# Mutating a nanobody against an actinomycete GAF domain-containing protein

The starting design was a nanobody set against a helix and the neighbouring strands and loops of a GAF domain-containing protein from Actinomycetes. The structures and outcomes here come from a prediction model, and real binding may differ.

Target: MEPLVYRAPMRSRRPEVPDGAGVERALAAGVCGLGGELPPSSPPGSAEEAASAVDGAYGERAARRLLRFAAVPDGAFAWTRDVDGAYLLGRLDGPYRYDASGPARAADLVHVRPCRWLPAPVDVARVPAAVVAAFGRGGRNFQRIRADDAGAQTASLWS

Starting nanobody: QVQLVESGGGSVQAGGSLRLSCAASGYRVRYFNIGWFRQAPGKEREGVAALSRADGTTYYADSVKGRFTVSLDNAKNTVYLQMNSLKPEDTALYYCAAFRGFLGSLPSESEIPYWGQGTQVTVSA

Computed backbone of the complex, before any changes:
């Protein structure tokens, strides 16, 4: 099977969240994730409960994005870009959970999955062109990168 | 990429105290958690204590709980290990390590990308 590759900007839509806070937390905590803090009721116990709450708070499109994120197979690759423009590569390795902790909320990175990040940034000359293009278009959404060679190029950097 | 320099080791009598320092530098050191490992003569290297930069969560090995305290000076990128009530069993070469992820336990030695060179602690009876 072709390797799955995603863009994970982890950039908050909330203006009070500092630039780079989501990526910094993701790298230190070993997670990948989405923003979208939920009201302070009982934390959702499943991706389905979380999606229902997200639908109520942020709308149907946000809920569908959460479910797609939660359904991504283990071993899928995620690219992120830090505040200095350096590219980091990780691999999803575990199930979705909601993180209600104060630091997670402060970084707006509350919908998370375990993720193993390479310790050093990838030299930009080695980053797949489709990945550079995906981040060059901007935006805050977790998205699959579908270019034909992006999966193989990404997988070669992992080993 | 990341350099780690330990200091503060030495010899002390049982019941004494030492404070170890781990000065971290290099590419975006704030992206890494820093922990302490030790290796006694004839034994495998073991985890001692660590602190998460993400949320301040700490880990301590059962053998050191209540005696050792890990702390961070963000301005200096330096992690400290305060070791009180030292015992001869604490005699070891102490290393700091930098790593990602912290799910309530330290990663295995083989998963750690950056190590210091170590500082010796000797506790005499």
């Amino acid at each position: 099977m072709e390797p799955l590759v995603y863009r994970a900007p982890m950039r908050s839509r909330r203006p009070e969240v500092p630039d780079g806070a989501g990526v910094e937390r993701a790298l230190a905590a070993g997670v990948c994730g989405l923003g979208g803090e939920l009201p302070p009721s009982s934390p959702p116990g499943s991706a389905e409960e979380a999606a229902s709450a997200v639908d109520g708070a942020y709308g149907e499109r946000a809920a569908r994005r959460l479910l797609r994120f939660a359904a991504v197979p283990d071993g899928a690759f995620a690219w992120t870009r830090d505040v200095d423009g350096a590219y980091l590569l990780g691999r999803l390795d575990g199930p979705y959970r909601y993180d209600a902790s104060g630091p997670a909320r402060a970084a707006d990175l509350v919908h998370v999955r375990p993720c193993r990040w390479l310790p050093a940034p990838v030299d930009v000359a080695r980053v797949p062109a489709a990945v550079v293009a995906a981040f060059g278009r901007g935006g805050r959404n977790f998205q699959r990168i579908r270019a034909d060679d992006a999966g193989a190029q990404t997988a070669s950097l992992w080993s | 990429q990341v350099q780690l320099v330990e200091s503060g080791g030495g010899s002390v009598q049982a019941g004494g105290s030492l404070r170890l320092s781990c000065a971290a530098s290099g590419y975006r050191v704030r992206y890494f958690n820093i922990g302490w490992f030790r290796q006694a003569p004839g034994k495998e290297r073991e985890g001692v204590a660590a602190l998460s930069r993400a949320d301040g969560t700490t880990y301590y090995a059962d053998s050191v709980k209540g005696r050792f305290t890990v702390s961070l000076d963000n301005a200096k990128n330096t992690v400290y290990l305060q070791m009180n009530s030292l015992k001869p069993e604490d005699t070891a070469l102490y290393y700091c390590a930098a790593f990602r992820g912290f799910l309530g336990s330290l990663p295995s030695e083989s998963e750690i990308p950056y190590w210091g060179q170590g500082t010796q602690v000797t506790v005499s009876a």

Numbering is sequential along each chain, with no antibody scheme. The binder's CDR1 faced the target's acidic Glu24, Asp82 and Asp84, while CDR2 rested on the helix at Arg25, Ala28 and Ala29. CDR3 reached from that helix to the target's Trp117 and Pro119.

Each mutant was made from, and compared with, the best design so far.

## Glycine 101 to methionine, proline 113 to arginine

This mutant was a poorer predicted binder and could not be placed reliably. In CDR3, Gly101 had made a backbone hydrogen bond with target Ala28, and Pro113 had rested on target Pro119. A side chain at 101 may crowd that close approach, though either mutation could be responsible.

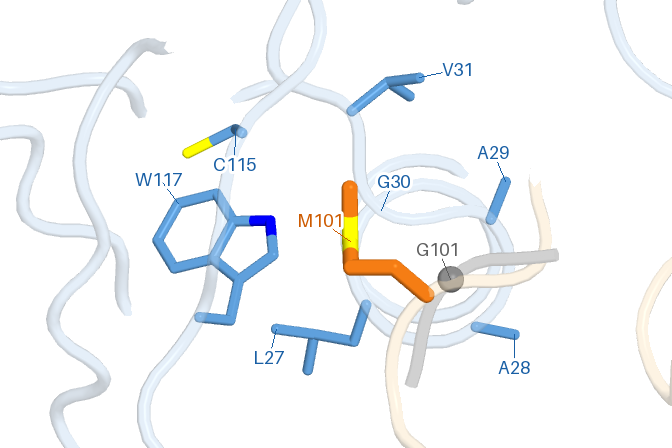
The Met101 mutation laid onto the earlier pose near target Leu27, Ala28 and Trp117, with old side chains gray, new ones orange and target residues blue. Only one of the repeated predictions is pictured each time, with dashes for its possible hydrogen bonds; only those that persist from model to model count as bonds in the text.

## Arginine 100 to glutamine, proline 113 to aspartate

The result was a poorer predicted binder, with an uncertain pose. CDR3's Arg100 had lain against target Leu27, Trp117 and Pro119 and hydrogen-bonded to the backbone of Leu118 and Pro119. Glutamine has less reach, while aspartate put a charge where Pro113 had made a nonpolar contact.

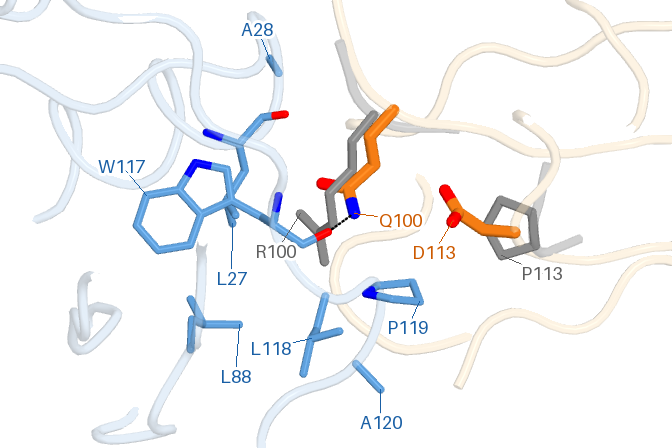
The Gln100 and Asp113 mutations near target Leu27, Trp117 and Pro119.

## Alanine 54 to serine, glycine 101 to alanine

These small mutations gave a poorer predicted binder with no dependable placement. CDR2's Ala54 had nestled against target Ala28 and Ala29, its backbone hydrogen-bonded to Arg25. Like Gly101, it sat close to the helix, where even an added hydroxyl or methyl may fit badly.

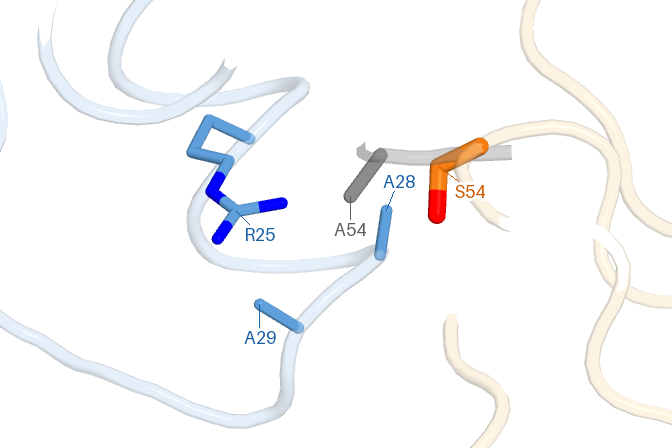
The Ser54 mutation beside target Arg25, Ala28 and Ala29.

## Arginine 30 to lysine, phenylalanine 102 to leucine

This pair made a poorer predicted binder, and its position was unresolved. CDR1's Arg30 had formed a salt bridge with target Glu24, while CDR3's Phe102 had only grazed target Ala28 and Ala29. Lysine keeps the charge, so the old contacts offer no clear explanation.

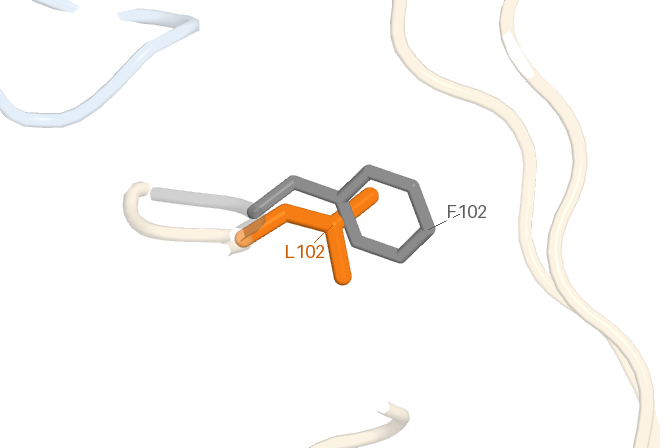
The Leu102 mutation laid onto the earlier pose, with no target residue close enough to draw.

## Arginine 100 to glutamine, leucine 106 to proline

The mutant was a far better predicted binder and became the best design so far. Gln100 kept the packing on target Leu27 but gave up arginine's contacts with Trp117, Leu118 and Pro119. Position 106 in CDR3 had no lasting target contact before or after.

Lost contacts do not explain a gain. Proline restricts the backbone and may have steadied the loop, and the earlier Gln100 mutant may have suffered from its Asp113. Both mutations were carried forward.

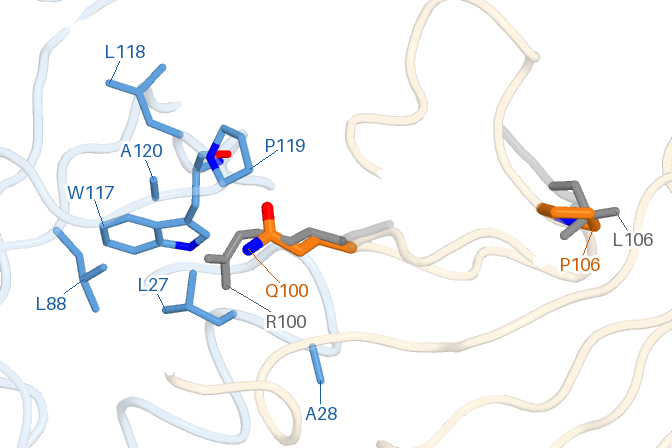
The Gln100 and Pro106 mutations, with target Leu27, Trp117 and Pro119.

## Tyrosine 31 to arginine, proline 113 to aspartate

A far poorer predicted binder resulted, without a trustworthy pose. CDR1's Tyr31 had packed against target Glu24, Leu27 and Asp82, hydrogen-bonding to Asp82 and, through its backbone, to Ala28. Arginine suits the acidic neighbours in charge but lacks the aromatic ring, and the binder's Pro113 was removed too.

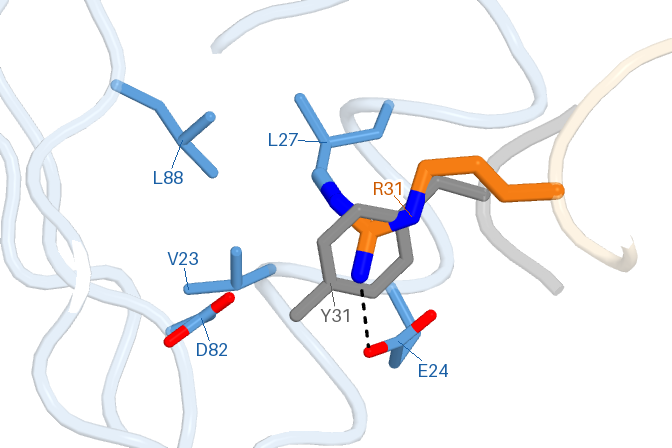
The Arg31 mutation among target Glu24, Leu27 and Asp82.

## Tyrosine 31 to asparagine, phenylalanine 32 to methionine

This mutant was a far poorer predicted binder, and its docking was uncertain. It removed adjacent CDR1 rings: Tyr31, and Phe32, which had lain on target Pro119. Asparagine is probably too short to replace tyrosine, and methionine offers no flat face to a proline.

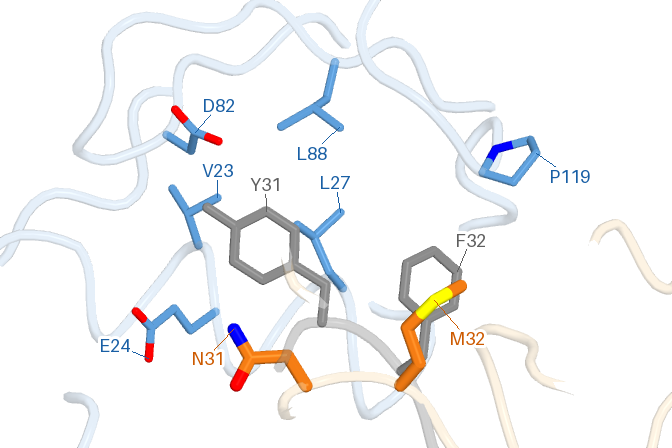
The Asn31 and Met32 mutations near target Leu27, Asp82 and Pro119.

## Aspartate 55 to tyrosine, phenylalanine 102 to tyrosine

Adding these tyrosines produced a far poorer predicted binder that could not be positioned with confidence. CDR2's Asp55 had only brushed target Pro103, and Phe102 had skimmed target Ala29. Such light contacts do not account for the loss.

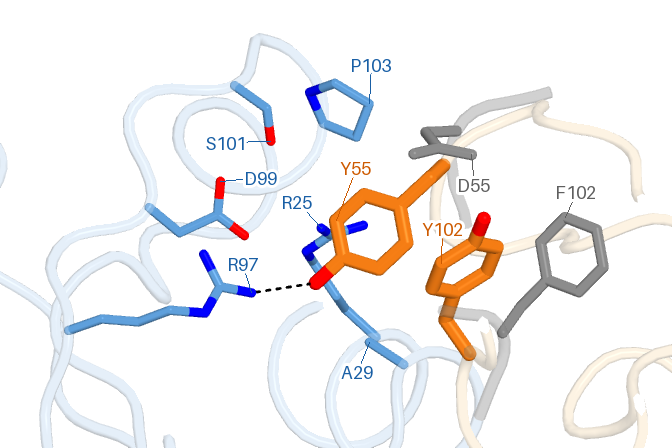
The Tyr55 and Tyr102 mutations near target Arg25, Ala29 and Pro103.

## Tyrosine 31 to glutamine, phenylalanine 32 to asparagine

The mutant was a far poorer predicted binder, with no reliable pose. Amides can hydrogen-bond, but they probably could not replace the rings' packing against target Leu27 and Pro119.

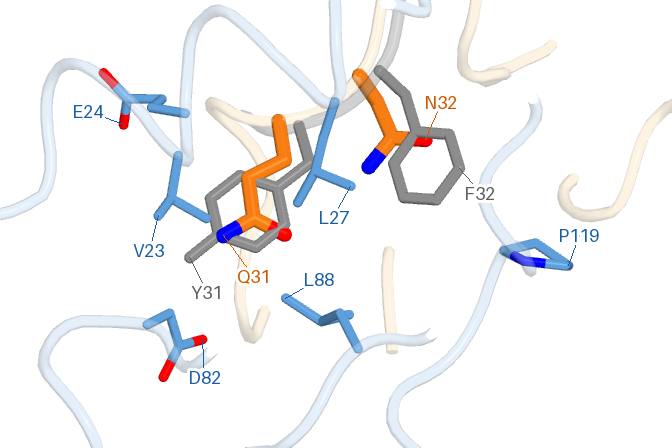
The Gln31 and Asn32 mutations near target Leu27, Asp82 and Pro119.

## Aspartate 55 to glutamate, glutamine 100 to arginine

This combination was a poorer predicted binder. The longer Glu55 formed a salt bridge with target Arg25 but came close to the like charge of target Asp99. Arg100 regained target Trp117 and hydrogen-bonded to the backbone of Leu27 and Pro119, while the binder's Gln1 lost contact with target Ala120. Repulsion may have offset the added contacts, or arginine may have suited the loop less well.

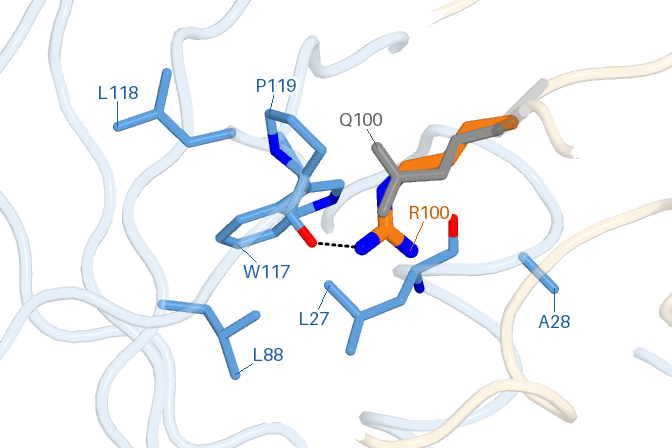
The Arg100 mutation beside target Leu27, Trp117 and Pro119.

## Phenylalanine 102 to proline, serine 105 to proline

These CDR3 mutations gave a better predicted binder, and both were kept. Pro102 only grazed target Ala29, as phenylalanine had, and position 105 still made no persistent contact. The binder's Gln1 lost its contact with target Ala120. With nothing gained at the interface, a stiffer loop that pays less to adopt its bound shape is a plausible explanation.

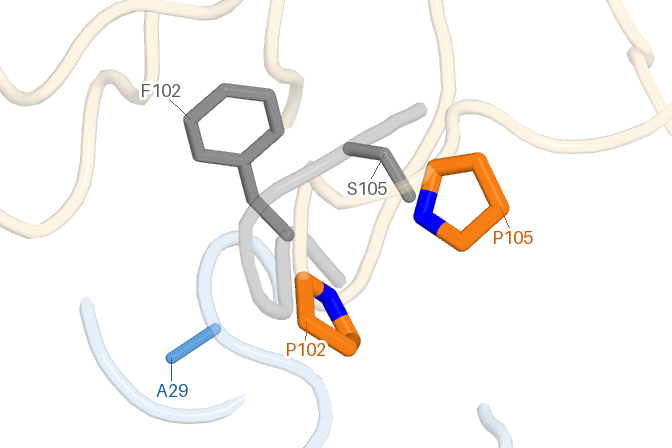
The Pro102 and Pro105 mutations, with target Ala29.

## Proline 102 to isoleucine, tyrosine 114 to phenylalanine

The mutant was a far poorer predicted binder. Ile102 gained a backbone hydrogen bond with target Ala29, and CDR3's Phe114 packed on target Pro119, which tyrosine had touched only lightly. The contacts look improved, so the cost may lie in losing proline's constraint or tyrosine's hydroxyl.

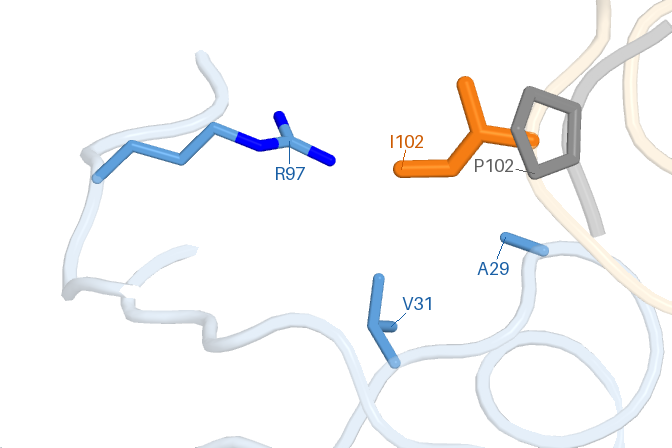
The Ile102 mutation near target Ala29, Val31 and Arg97.

## Arginine 30 to serine, threonine 57 to glutamate

This pair yielded a better predicted binder and was carried forward. Ser30 replaced the salt bridge to target Glu24 with a hydrogen bond and still packed against it. Position 57 in CDR2 had no stable target contact either way.

Elsewhere, binder Tyr27 gained a hydrogen bond to target Asp84, Tyr31 gained packing on target Asp82, and Asp55 formed a salt bridge with target Arg25. The smaller serine may have let the loops settle, although Glu57 could also have contributed.

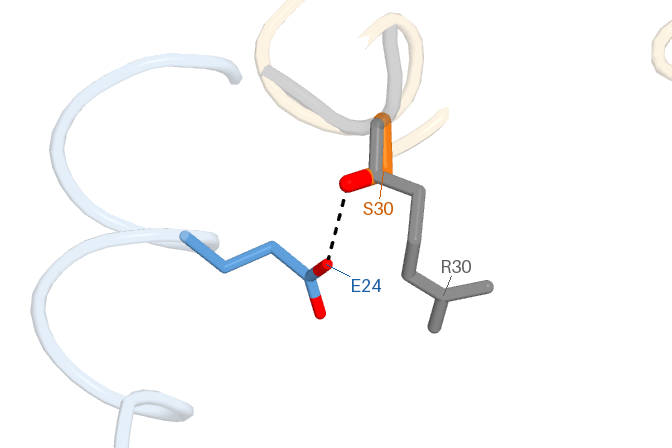
The Ser30 mutation beside target Glu24.

## Aspartate 55 to arginine, proline 105 to glycine

The outcome was a far poorer predicted binder. Reversing the charge at 55 removed the salt bridge to target Arg25, leaving a glancing contact with Pro103. Gly105 stayed off the target but probably loosened CDR3. CDR1 shifted too: Tyr27 traded its hydrogen bonds to target Asp82 and Asp84 for contacts with Leu88, Leu118 and Pro119, and Phe32 came off target Pro119.

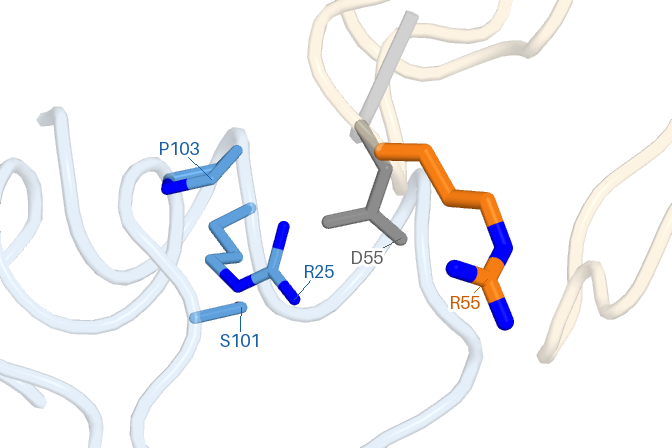
The Arg55 mutation near target Arg25, Ser101 and Pro103.

## Serine 30 to arginine, glutamine 100 to arginine

Restoring both arginines made a far poorer predicted binder. Arg30 recovered its salt bridge with target Glu24, Arg100 reached target Trp117 and the backbone of Leu27 and Leu118, and Asp55 gained packing on target Pro103. These gains do not explain the decline, but long, flexible, charged side chains can be costly to immobilize and strip of water.

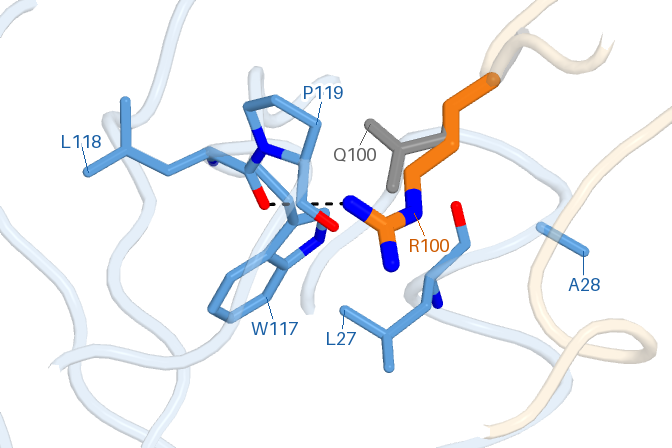
The Arg100 mutation near target Leu27, Trp117 and Leu118.

## Phenylalanine 32 to methionine, glutamine 100 to tyrosine

This mutant was a far poorer predicted binder whose placement remained doubtful. Phe32 had covered target Pro119, and Gln100 had leaned on target Leu27. A ring at 100 evidently did not compensate for the one removed at 32, and may itself have been too bulky.

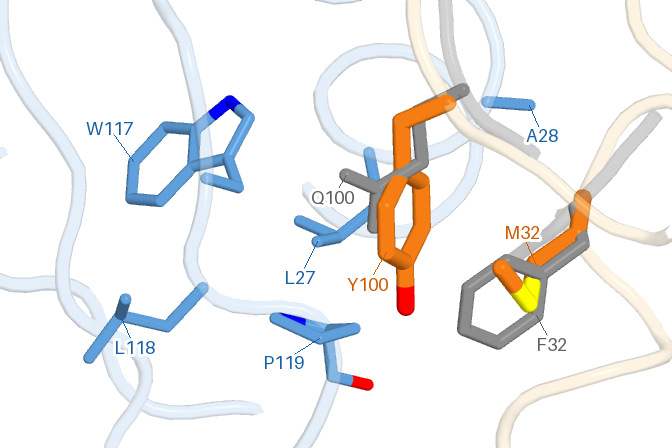
The Tyr100 and Met32 mutations laid onto the earlier pose near target Leu27, Trp117 and Pro119.

## Tyrosine 31 to arginine, proline 113 to aspartate, on the updated design

In this background the pair gave a far poorer predicted binder. This time there was a pose to inspect: Arg31 formed salt bridges with target Glu24 and Asp82, Asp113 still touched target Pro119, and Gln100 gained a hydrogen bond to the backbone of target Trp117.

However, binder residues 31 and 33 lost their hydrogen bonds to the backbone of target Ala28, and Ser30 let go of target Glu24. Matching charges apparently did not make up for a poorer fit along the helix.

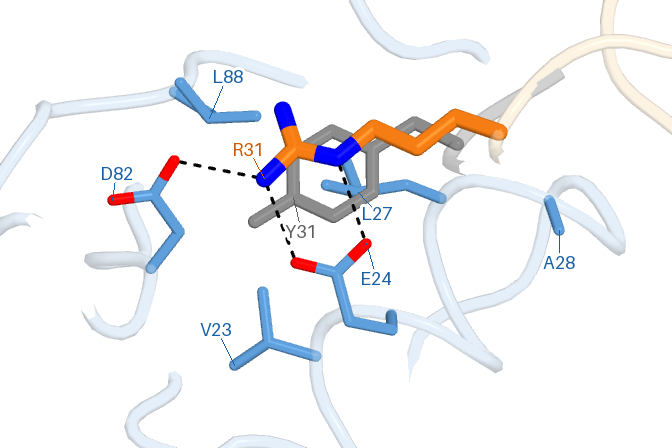
The Arg31 mutation near target Glu24, Ala28 and Asp82.

## Phenylalanine 32 to valine, glutamine 100 to isoleucine

These mutations led to a far poorer predicted binder with no convincing pose. Valine may be too short to cover target Pro119 as Phe32 had. Isoleucine could in principle pack on target Leu27, but it lacks glutamine's polar tip, and the separate effects are unknown.

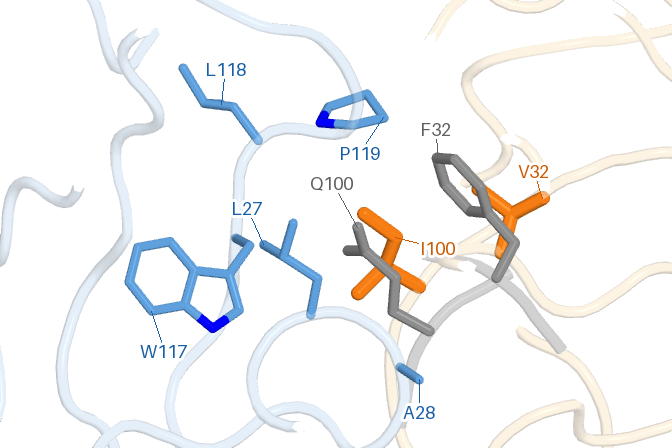
The Ile100 and Val32 mutations near target Leu27, Trp117 and Pro119.

## The final design and what this target wants

The best design overall carried Ser30, Glu57, Gln100, Pro102, Pro105 and Pro106. It was a far better predicted binder than the start, with a confidently modelled interface.

Final nanobody: QVQLVESGGGSVQAGGSLRLSCAASGYRVSYFNIGWFRQAPGKEREGVAALSRADGETYYADSVKGRFTVSLDNAKNTVYLQMNSLKPEDTALYYCAAFQGPLGPPPSESEIPYWGQGTQVTVSA

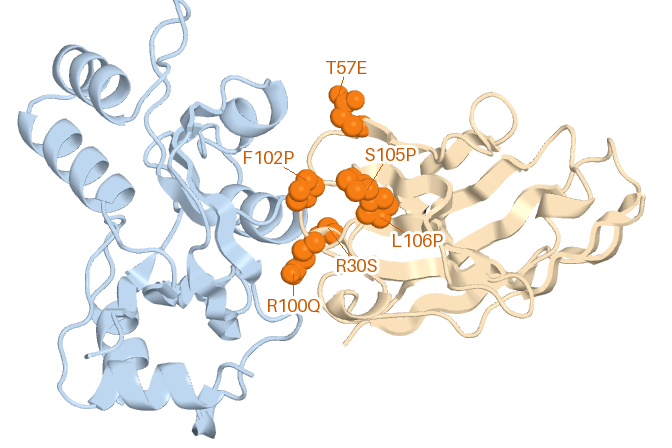
The whole final complex, with the target pale blue, the binder pale orange and side chains that differ from the start as orange spheres.

Mutations always came in pairs, so individual preferences are inferences. The predictions favor an aromatic CDR1, with Tyr31 against target Glu24, Leu27 and Asp82, and Phe32 on target Pro119. The binder's Tyr27 and Arg28 supply polar partners for target Asp82 and Asp84, while Pro113 and Tyr114 add packing on target Pro119.

Along the target helix, they favor a close fit: small Ala54 and Gly101, hydrogen bonds from binder Tyr31, Asn33 and Gly101 to the Ala28 backbone, and short Asp55 opposite Arg25. Compact, neutral Ser30 and Gln100 were favored at target Glu24 and Leu27, as were CDR3 prolines at 102, 105 and 106, which made little or no contact.

The predictions argue against removing the rings at binder positions 31 and 32, enlarging 54, 55 or 101, charging 113, or undoing the CDR3 prolines. They also argue against adding arginines just to gain salt bridges or hydrogen bonds, since extra contacts repeatedly came with poorer predicted binding.